Interviewer: A leucine near the start of a target helix lies among side chains from both antibody chains. It belongs to a RelE/ParE family toxin of a type II toxin-antitoxin system from Flavobacteriales, and the binder is an Fv.

The target: MFEINILLRAELEVDEIAEYYESLSNGLGTKFFNEYQKYVDTLNTFPFFEEKYNIVRTLSLKKFPYTIHFTVDEINKIVTVYAVTSNYQNPNTTRIKL

The starting Fv: VH: QVQLQQSGPDVVRPGVSVKISCKGSGYDLLRAWMHWVKQSHAKSLEWIGVIHARYEYIKYNQKFKGKAAITVDKSSSTAYLELARLTSEDSAIYYCASILRPTEGWYWGQGTSVTVSS VL: DIVLTQSPATLSVTPGDSVSLSCRASQTFMNDLHWYQQKSHESPRLLIKYSSESLSGIPSRFSGSGSGTDFTLSINSVETEDFGMYFCQQMMISSQTFGAGTKLELK

How are swaps judged?

Designer: Structures and outcomes are all computed, with each effect inferred from a model's view of the interface and nothing measured. Each round modifies the baseline, the best design so far, and replaces it only by coming out ahead. Numbering is sequential along each chain. Antibody residues carry VH or VL, and the others, such as that leucine, Leu8, are the target's.

Interviewer: What happens with VH R31N/VL M30I?

Designer: The pair is predicted to impair binding. In CDR-H1, VH Arg31 forms a salt bridge with Glu19, which the shorter, neutral asparagine only grazes. In CDR-L1, VL Met30 lies against Leu7, Tyr82, Ile96 and Leu98, while isoleucine keeps just Tyr82 and Leu98. Either loss could matter.

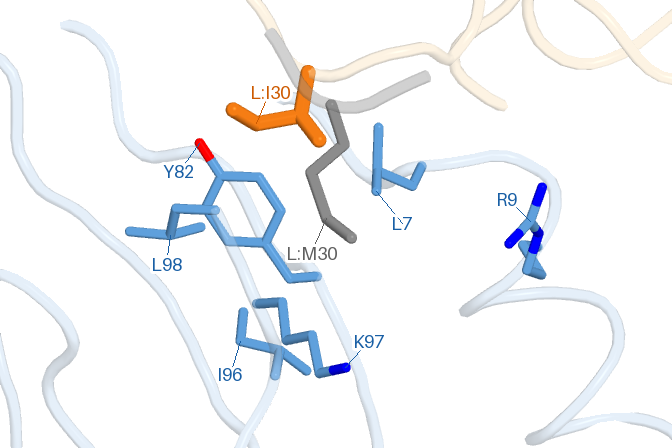
VL M30I near Leu7, Tyr82, Ile96 and Leu98, with the old side chain gray, the new one orange and target residues blue. Dashes in these pictures mark polar contacts in a single prediction; the text goes by what most predictions agree on, which may be fewer bonds.

Interviewer: And VL N31E/S94F/S95R?

Designer: It comes out behind in the prediction. In CDR-L3, VL Ser94 hydrogen-bonds to Asn5 and the Ile4 backbone. Phenylalanine instead meets Ile6, Leu8 and Glu11, and neither new charged residue finds a steady partner. The pose shifts, perhaps to fit the ring, costing VH its Leu8 contacts and the hydrogen bond from VH Tyr55 to Asp15.

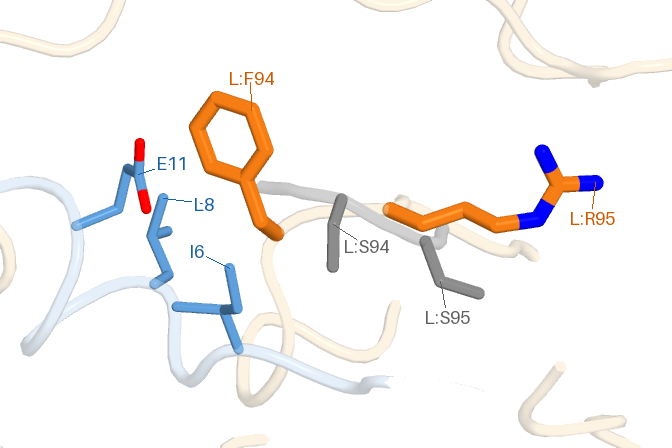
VL S94F/S95R near Ile6, Leu8 and Glu11, with the old binder laid onto the new pose.

Interviewer: What about VH K59V/VL Q90L?

Designer: This is less likely to bind, by the model. Neither position holds the target before or after, so any effect is probably indirect. Hydrogen bonds rearrange elsewhere: Asp15 trades VH Tyr55 for VH His52, and VL Asp32 leaves the Leu8 backbone for a salt bridge with Arg9.

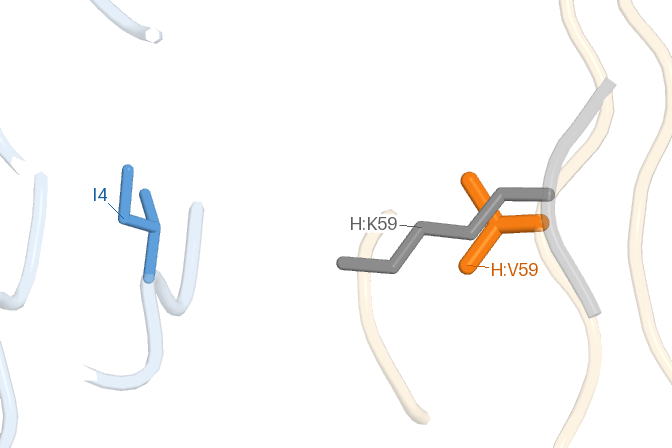
VH K59V, with the target's Ile4.

Interviewer: How does VH P102K/VL M91V/M92Q fare?

Designer: It is predicted to be tolerated, and the baseline stays. In CDR-H3, VH Lys102 keeps proline's Leu12 contact and adds a salt bridge with Glu13. VL Val91 still touches Leu8. VL Gln92 gives up Asn5 and Ile6 but bonds backbone to backbone with Leu8. Gains and losses may cancel.

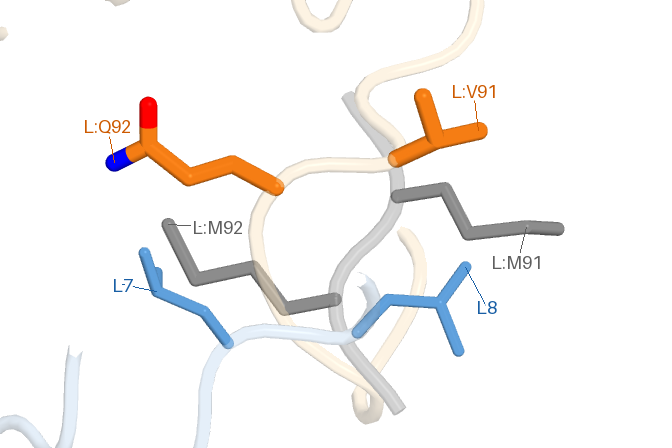
VL M91V/M92Q near Leu7 and Leu8, with the old binder laid onto the new pose.

Interviewer: What does VH R54Y/Y55L do in CDR-H2?

Designer: The modelled interaction gets far weaker, and the antibody can no longer be placed reliably. VH Arg54 only skims the target, whereas VH Tyr55 hydrogen-bonds to Asp15 and rests against Ala18 and Phe33. Leucine has neither hydroxyl nor ring, a plausible cause, though the swaps are not separated.

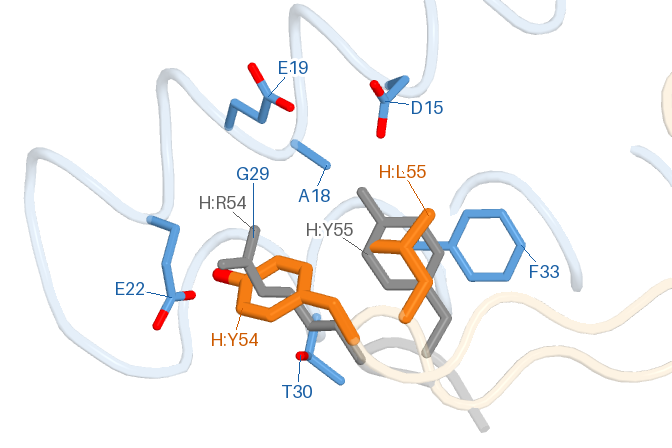
VH R54Y/Y55L, with Asp15, Ala18, Glu22 and Phe33.

Interviewer: And VH W106M/VL M30I?

Designer: That is predicted to be damaging. VH Trp106 touches Leu8, and the slimmer methionine does not. VL Ile30 keeps Leu7 this time but again misses Ile96. The VH Tyr55 bond to Asp15 also goes, so the blame cannot be assigned.

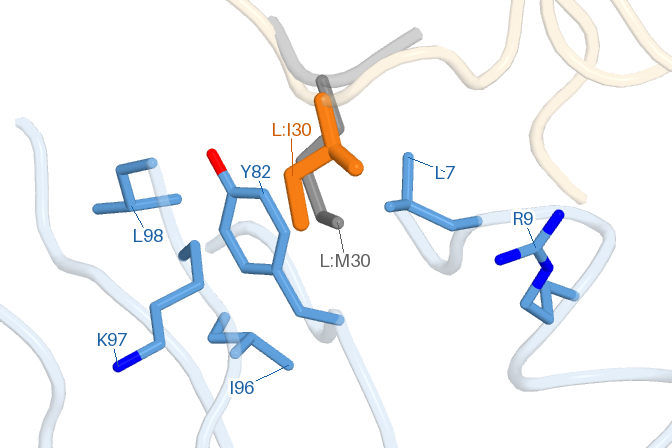
VL M30I beside Leu7, Tyr82, Ile96 and Leu98.

Interviewer: What about VH P102E/VL M30Y?

Designer: It is predicted to improve binding and becomes the baseline. VL Tyr30 covers Leu7, Tyr82 and Leu98, and a flat ring may suit that hydrophobic patch. It also misses Ile96, so that contact looks dispensable. VH Glu102 lets go of Leu12, while neighbouring VH Arg101 gains Glu16. Either swap could be responsible.

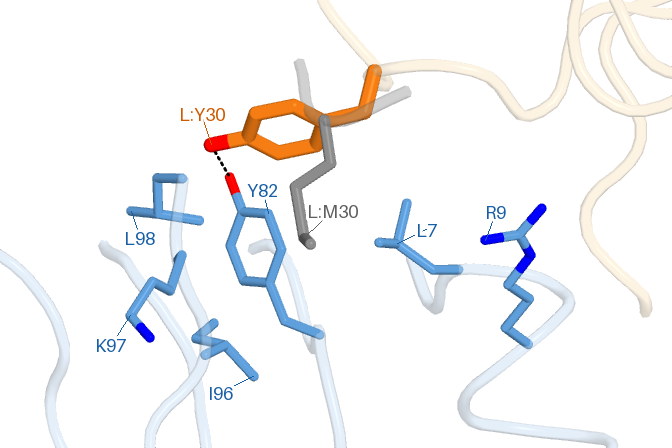
VL M30Y beside Leu7, Tyr82 and Leu98.

Interviewer: And VL M92Q alone?

Designer: The modelled interaction gets stronger, so the swap is kept. Methionine touches Asn5 and Ile6, and glutamine only Asn5, whose polar side chain may prefer an amide neighbour. The benefit could also lie elsewhere: VH Glu104 now reaches Arg9 and Leu12, and VL Gln27 meets Ile78, although VH Trp33 loses some contact.

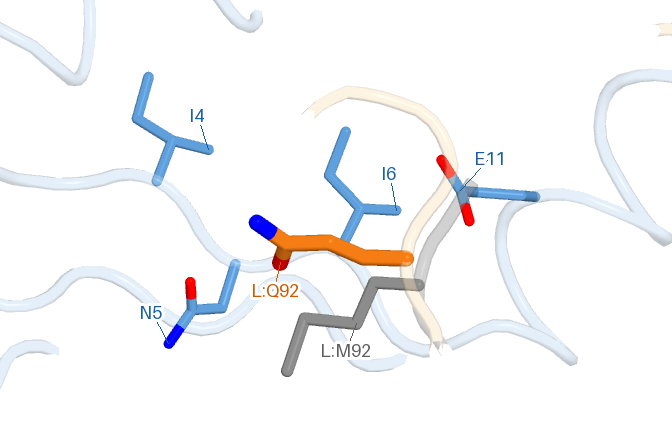
VL M92Q, with Ile4, Asn5, Ile6 and Glu11.

Interviewer: What comes of VL Y30N/D32S?

Designer: Binding is predicted to suffer. VL Asn30 keeps Leu7 but loses Tyr82. VL Asp32 sits against Leu7 and Leu8 and hydrogen-bonds to the Leu8 backbone, while serine hardly reaches either. A carboxylate suits the free backbone NH groups at a helix's start, so both smaller residues may give up something useful.

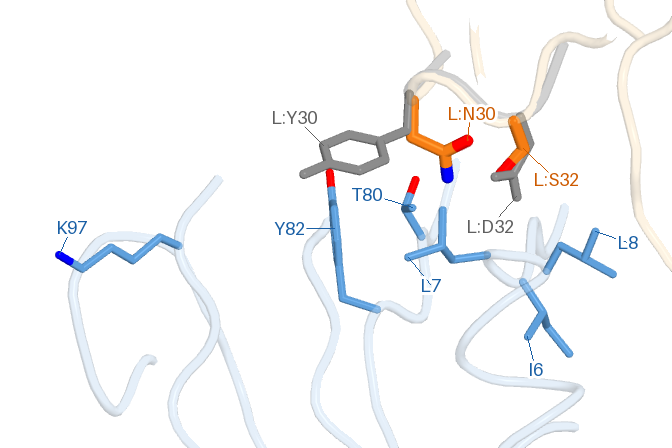
VL Y30N/D32S near Leu7, Leu8 and Tyr82.

Interviewer: How about VH R54L/VL M91P/I93L?

Designer: It comes out ahead in the prediction, and all three carry forward. VH Leu54 keeps arginine's Glu22 contact and backbone bond to Thr30, so the charge seems unnecessary. VL Pro91 still touches Leu8 and may stiffen CDR-L3. VL Leu93 extends from Glu11 to Leu8, Leu12 and Asp15 along the helix. No swap can be singled out.

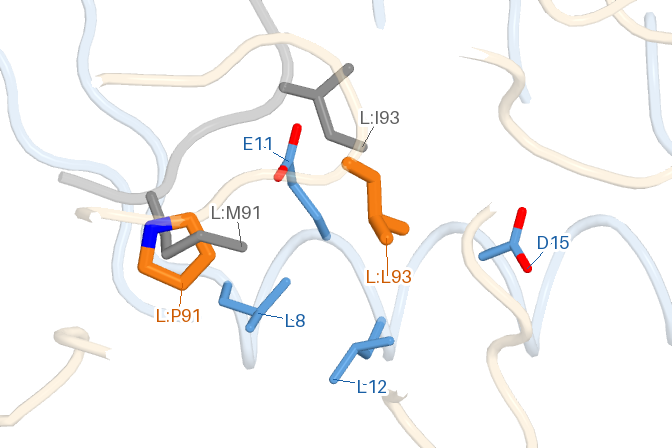
VL M91P/I93L against Leu8, Glu11, Leu12 and Asp15.

Interviewer: And VH W106M by itself?

Designer: The prediction is essentially unchanged, as is the baseline. By now VH Trp106 has no steady target contact, and methionine makes none. That says little about the starting design, where the tryptophan does reach Leu8.

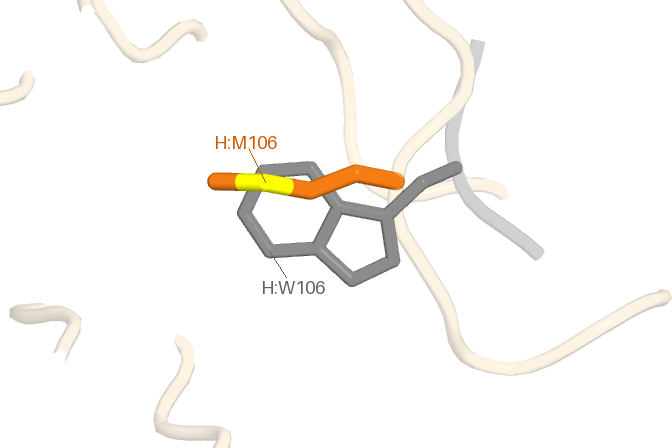
VH W106M, with no target residue close enough to be drawn.

Interviewer: What about VH R31S/E104D?

Designer: The pair is predicted to be tolerated, without being adopted. VH Arg31 now only brushes Glu19 and Glu22, so serine has little to lose. The shorter VH Asp104 drops glutamate's Leu12 contact, apparently at little cost.

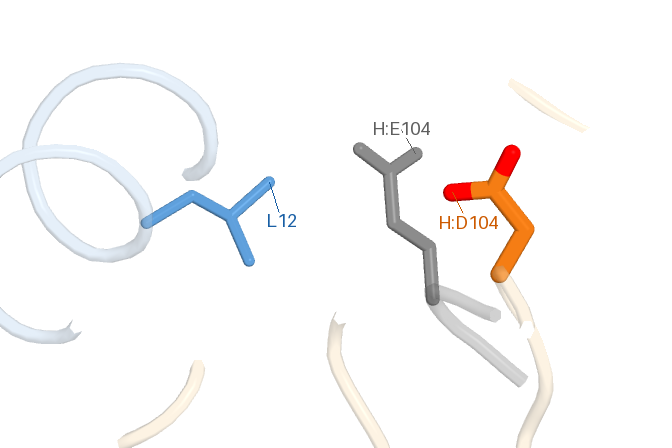
VH E104D near Leu12.

Interviewer: And VL L93I/Q96A?

Designer: This is more likely to bind, by the model, and becomes the baseline. The restored VL Ile93 touches only Leu8 and Glu11, so leucine's wider reach is not required. VL residue 96 has no steady contact either way. VL His34 gains Leu8 and VL Gln92 meets Asn5, suggesting that the loop reseats, but the contacts do not settle why it helps.

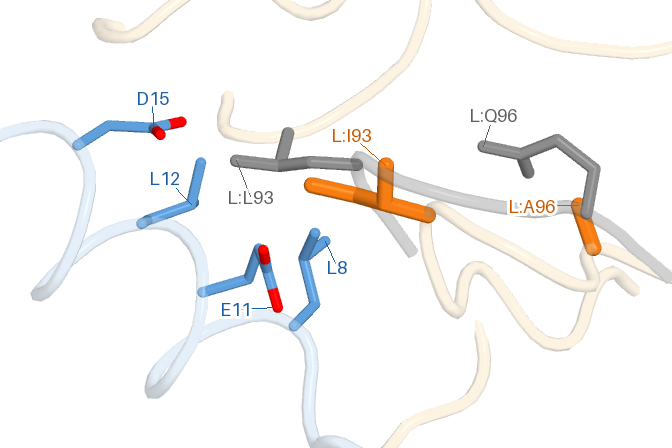
VL L93I/Q96A, with Leu8, Glu11, Leu12 and Asp15.

Interviewer: What does VH L54F/Y55M/VL Y30R do?

Designer: The modelled interaction weakens. VH Phe54 loses the backbone bond to Thr30. VH Met55 touches Gly29 and Phe33 but loses the hydrogen bond to Asp15, as does VH Trp33. VL Arg30 retains Leu7 and Tyr82. I suspect the disruption at Asp15, despite its new salt bridge with VH Arg101.

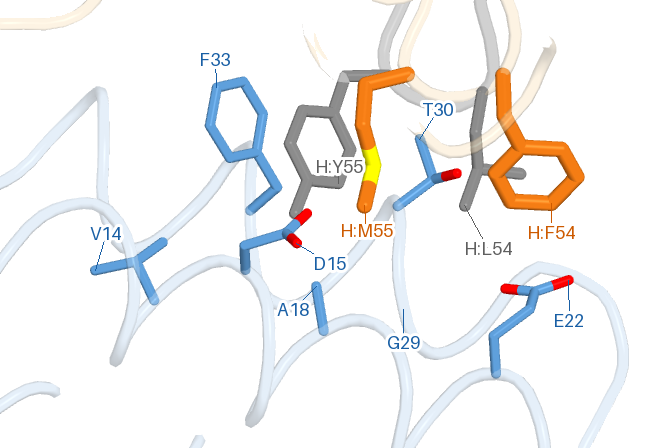
VH L54F/Y55M near Asp15, Glu22, Gly29, Thr30 and Phe33.

Interviewer: And VL F29Y/Y50W?

Designer: It falls behind in the prediction. VL residue 29 grazes Leu7 with either ring. In CDR-L2, VL Tyr50 touches Leu8 and Arg9, but tryptophan keeps only Leu8. VL His34 loses Leu8 and VL Asp32 loses Leu7, so the larger ring may crowd this corner.

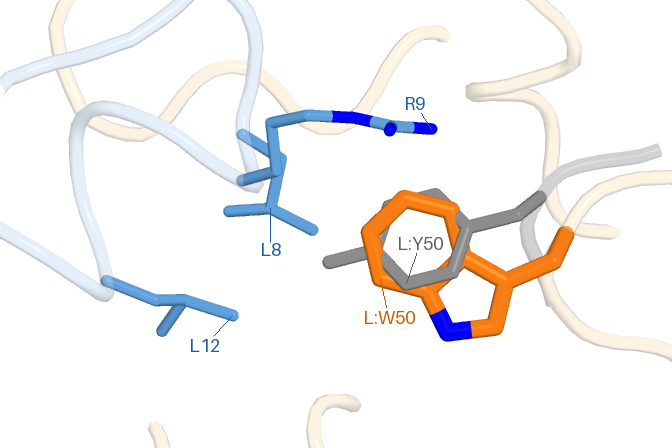
VL Y50W beside Leu8, Arg9 and Leu12.

Interviewer: How does VH Y57D/I99S fare?

Designer: It is far less likely to bind, by the model, which finds no dependable placement. VH Tyr57 rests on Phe33, and a small charged aspartate is a poor substitute against an aromatic ring. VH Ile99 only skims Leu8 and Leu12, but may support CDR-H3 in a way serine cannot.

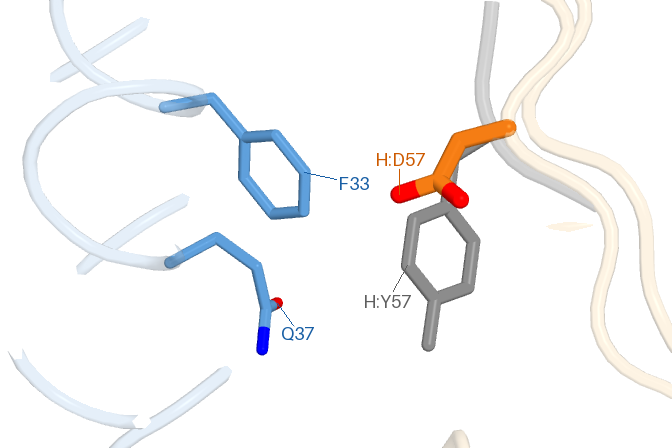
VH Y57D near Phe33 and Gln37, with the variant laid onto the earlier design's pose.

Interviewer: What about VL Q27L/Y30F?

Designer: It comes out level in the prediction, so the baseline stands. VL Leu27 keeps Ile78 but loses glutamine's hydrogen bond to Asn5. VL Phe30 keeps Leu7 and Tyr82 and adds Thr80, suggesting that the tyrosine's hydroxyl is dispensable.

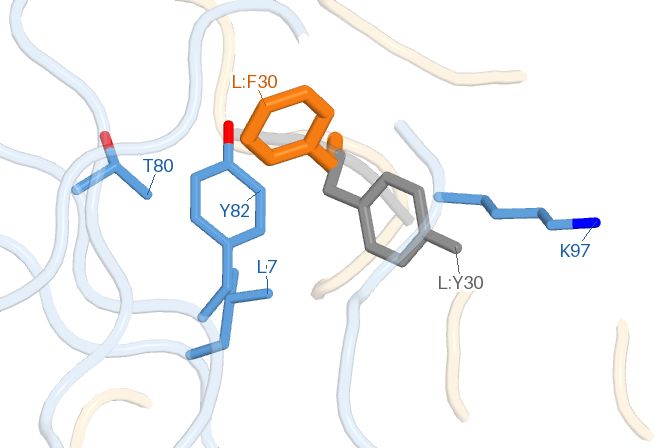
VL Y30F beside Leu7, Thr80 and Tyr82.

Interviewer: And VH W106M/VL N31K?

Designer: Predicted binding is about the same, and neither swap is kept. Both positions lack steady target contacts before and after. Asn5 trades its hydrogen bond with VL Gln27 for one with VL Gln92.

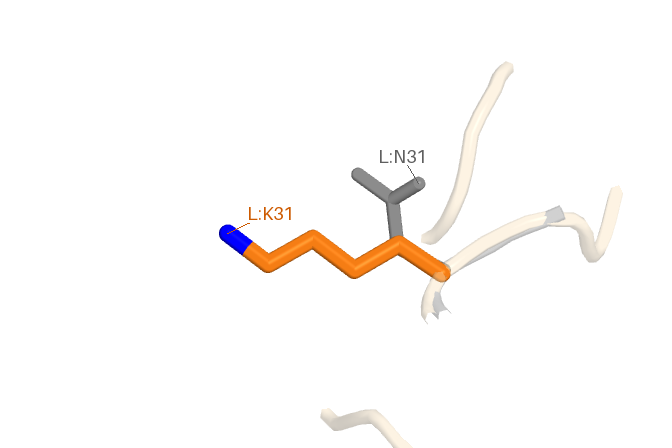
VL N31K, with no target residue close enough to be drawn.

Interviewer: Which design is best overall?

Designer: The baseline reached with VL L93I/Q96A. It differs from the start by VH R54L/P102E and VL M30Y/M91P/M92Q/Q96A, and it comes out far ahead in the prediction, with a confidently modelled interface.

Its sequence: VH: QVQLQQSGPDVVRPGVSVKISCKGSGYDLLRAWMHWVKQSHAKSLEWIGVIHALYEYIKYNQKFKGKAAITVDKSSSTAYLELARLTSEDSAIYYCASILRETEGWYWGQGTSVTVSS VL: DIVLTQSPATLSVTPGDSVSLSCRASQTFYNDLHWYQQKSHESPRLLIKYSSESLSGIPSRFSGSGSGTDFTLSINSVETEDFGMYFCQQPQISSATFGAGTKLELK

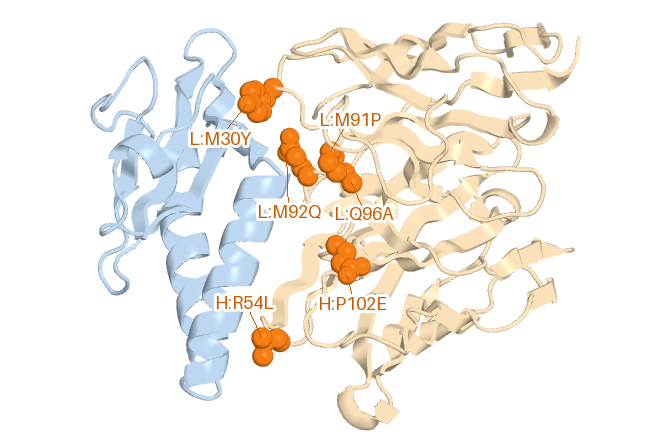
The whole final complex, with the target pale blue, the binder pale orange and side chains that differ from the start as orange spheres.

Interviewer: So what does this target want from a binder?

Designer: The predictions favor two main grips, though most of the evidence comes from combined swaps. In VH, Trp33 and Tyr55 supply rings that hydrogen-bond to Asp15 and join VH Tyr57 around Phe33, while VH Arg101 supplies a positive charge for Glu19. In VL, Tyr50, Pro91, Ile93 and His34 enclose the target's Leu8, and VL Asp32 holds its backbone. An aromatic ring at VL 30 suits Leu7 and Tyr82, glutamine at VL 92 suits Asn5, and VL Glu53 pairs with Arg9.

The predictions argue against replacing the CDR-H2 tyrosines with non-aromatic residues, shrinking VL 30 and 32 together, or adding bulk at VL 50 or 94. They leave more freedom at the rim, where VH 31, 104 and 106 and VL 31 tolerate swaps in the improved designs.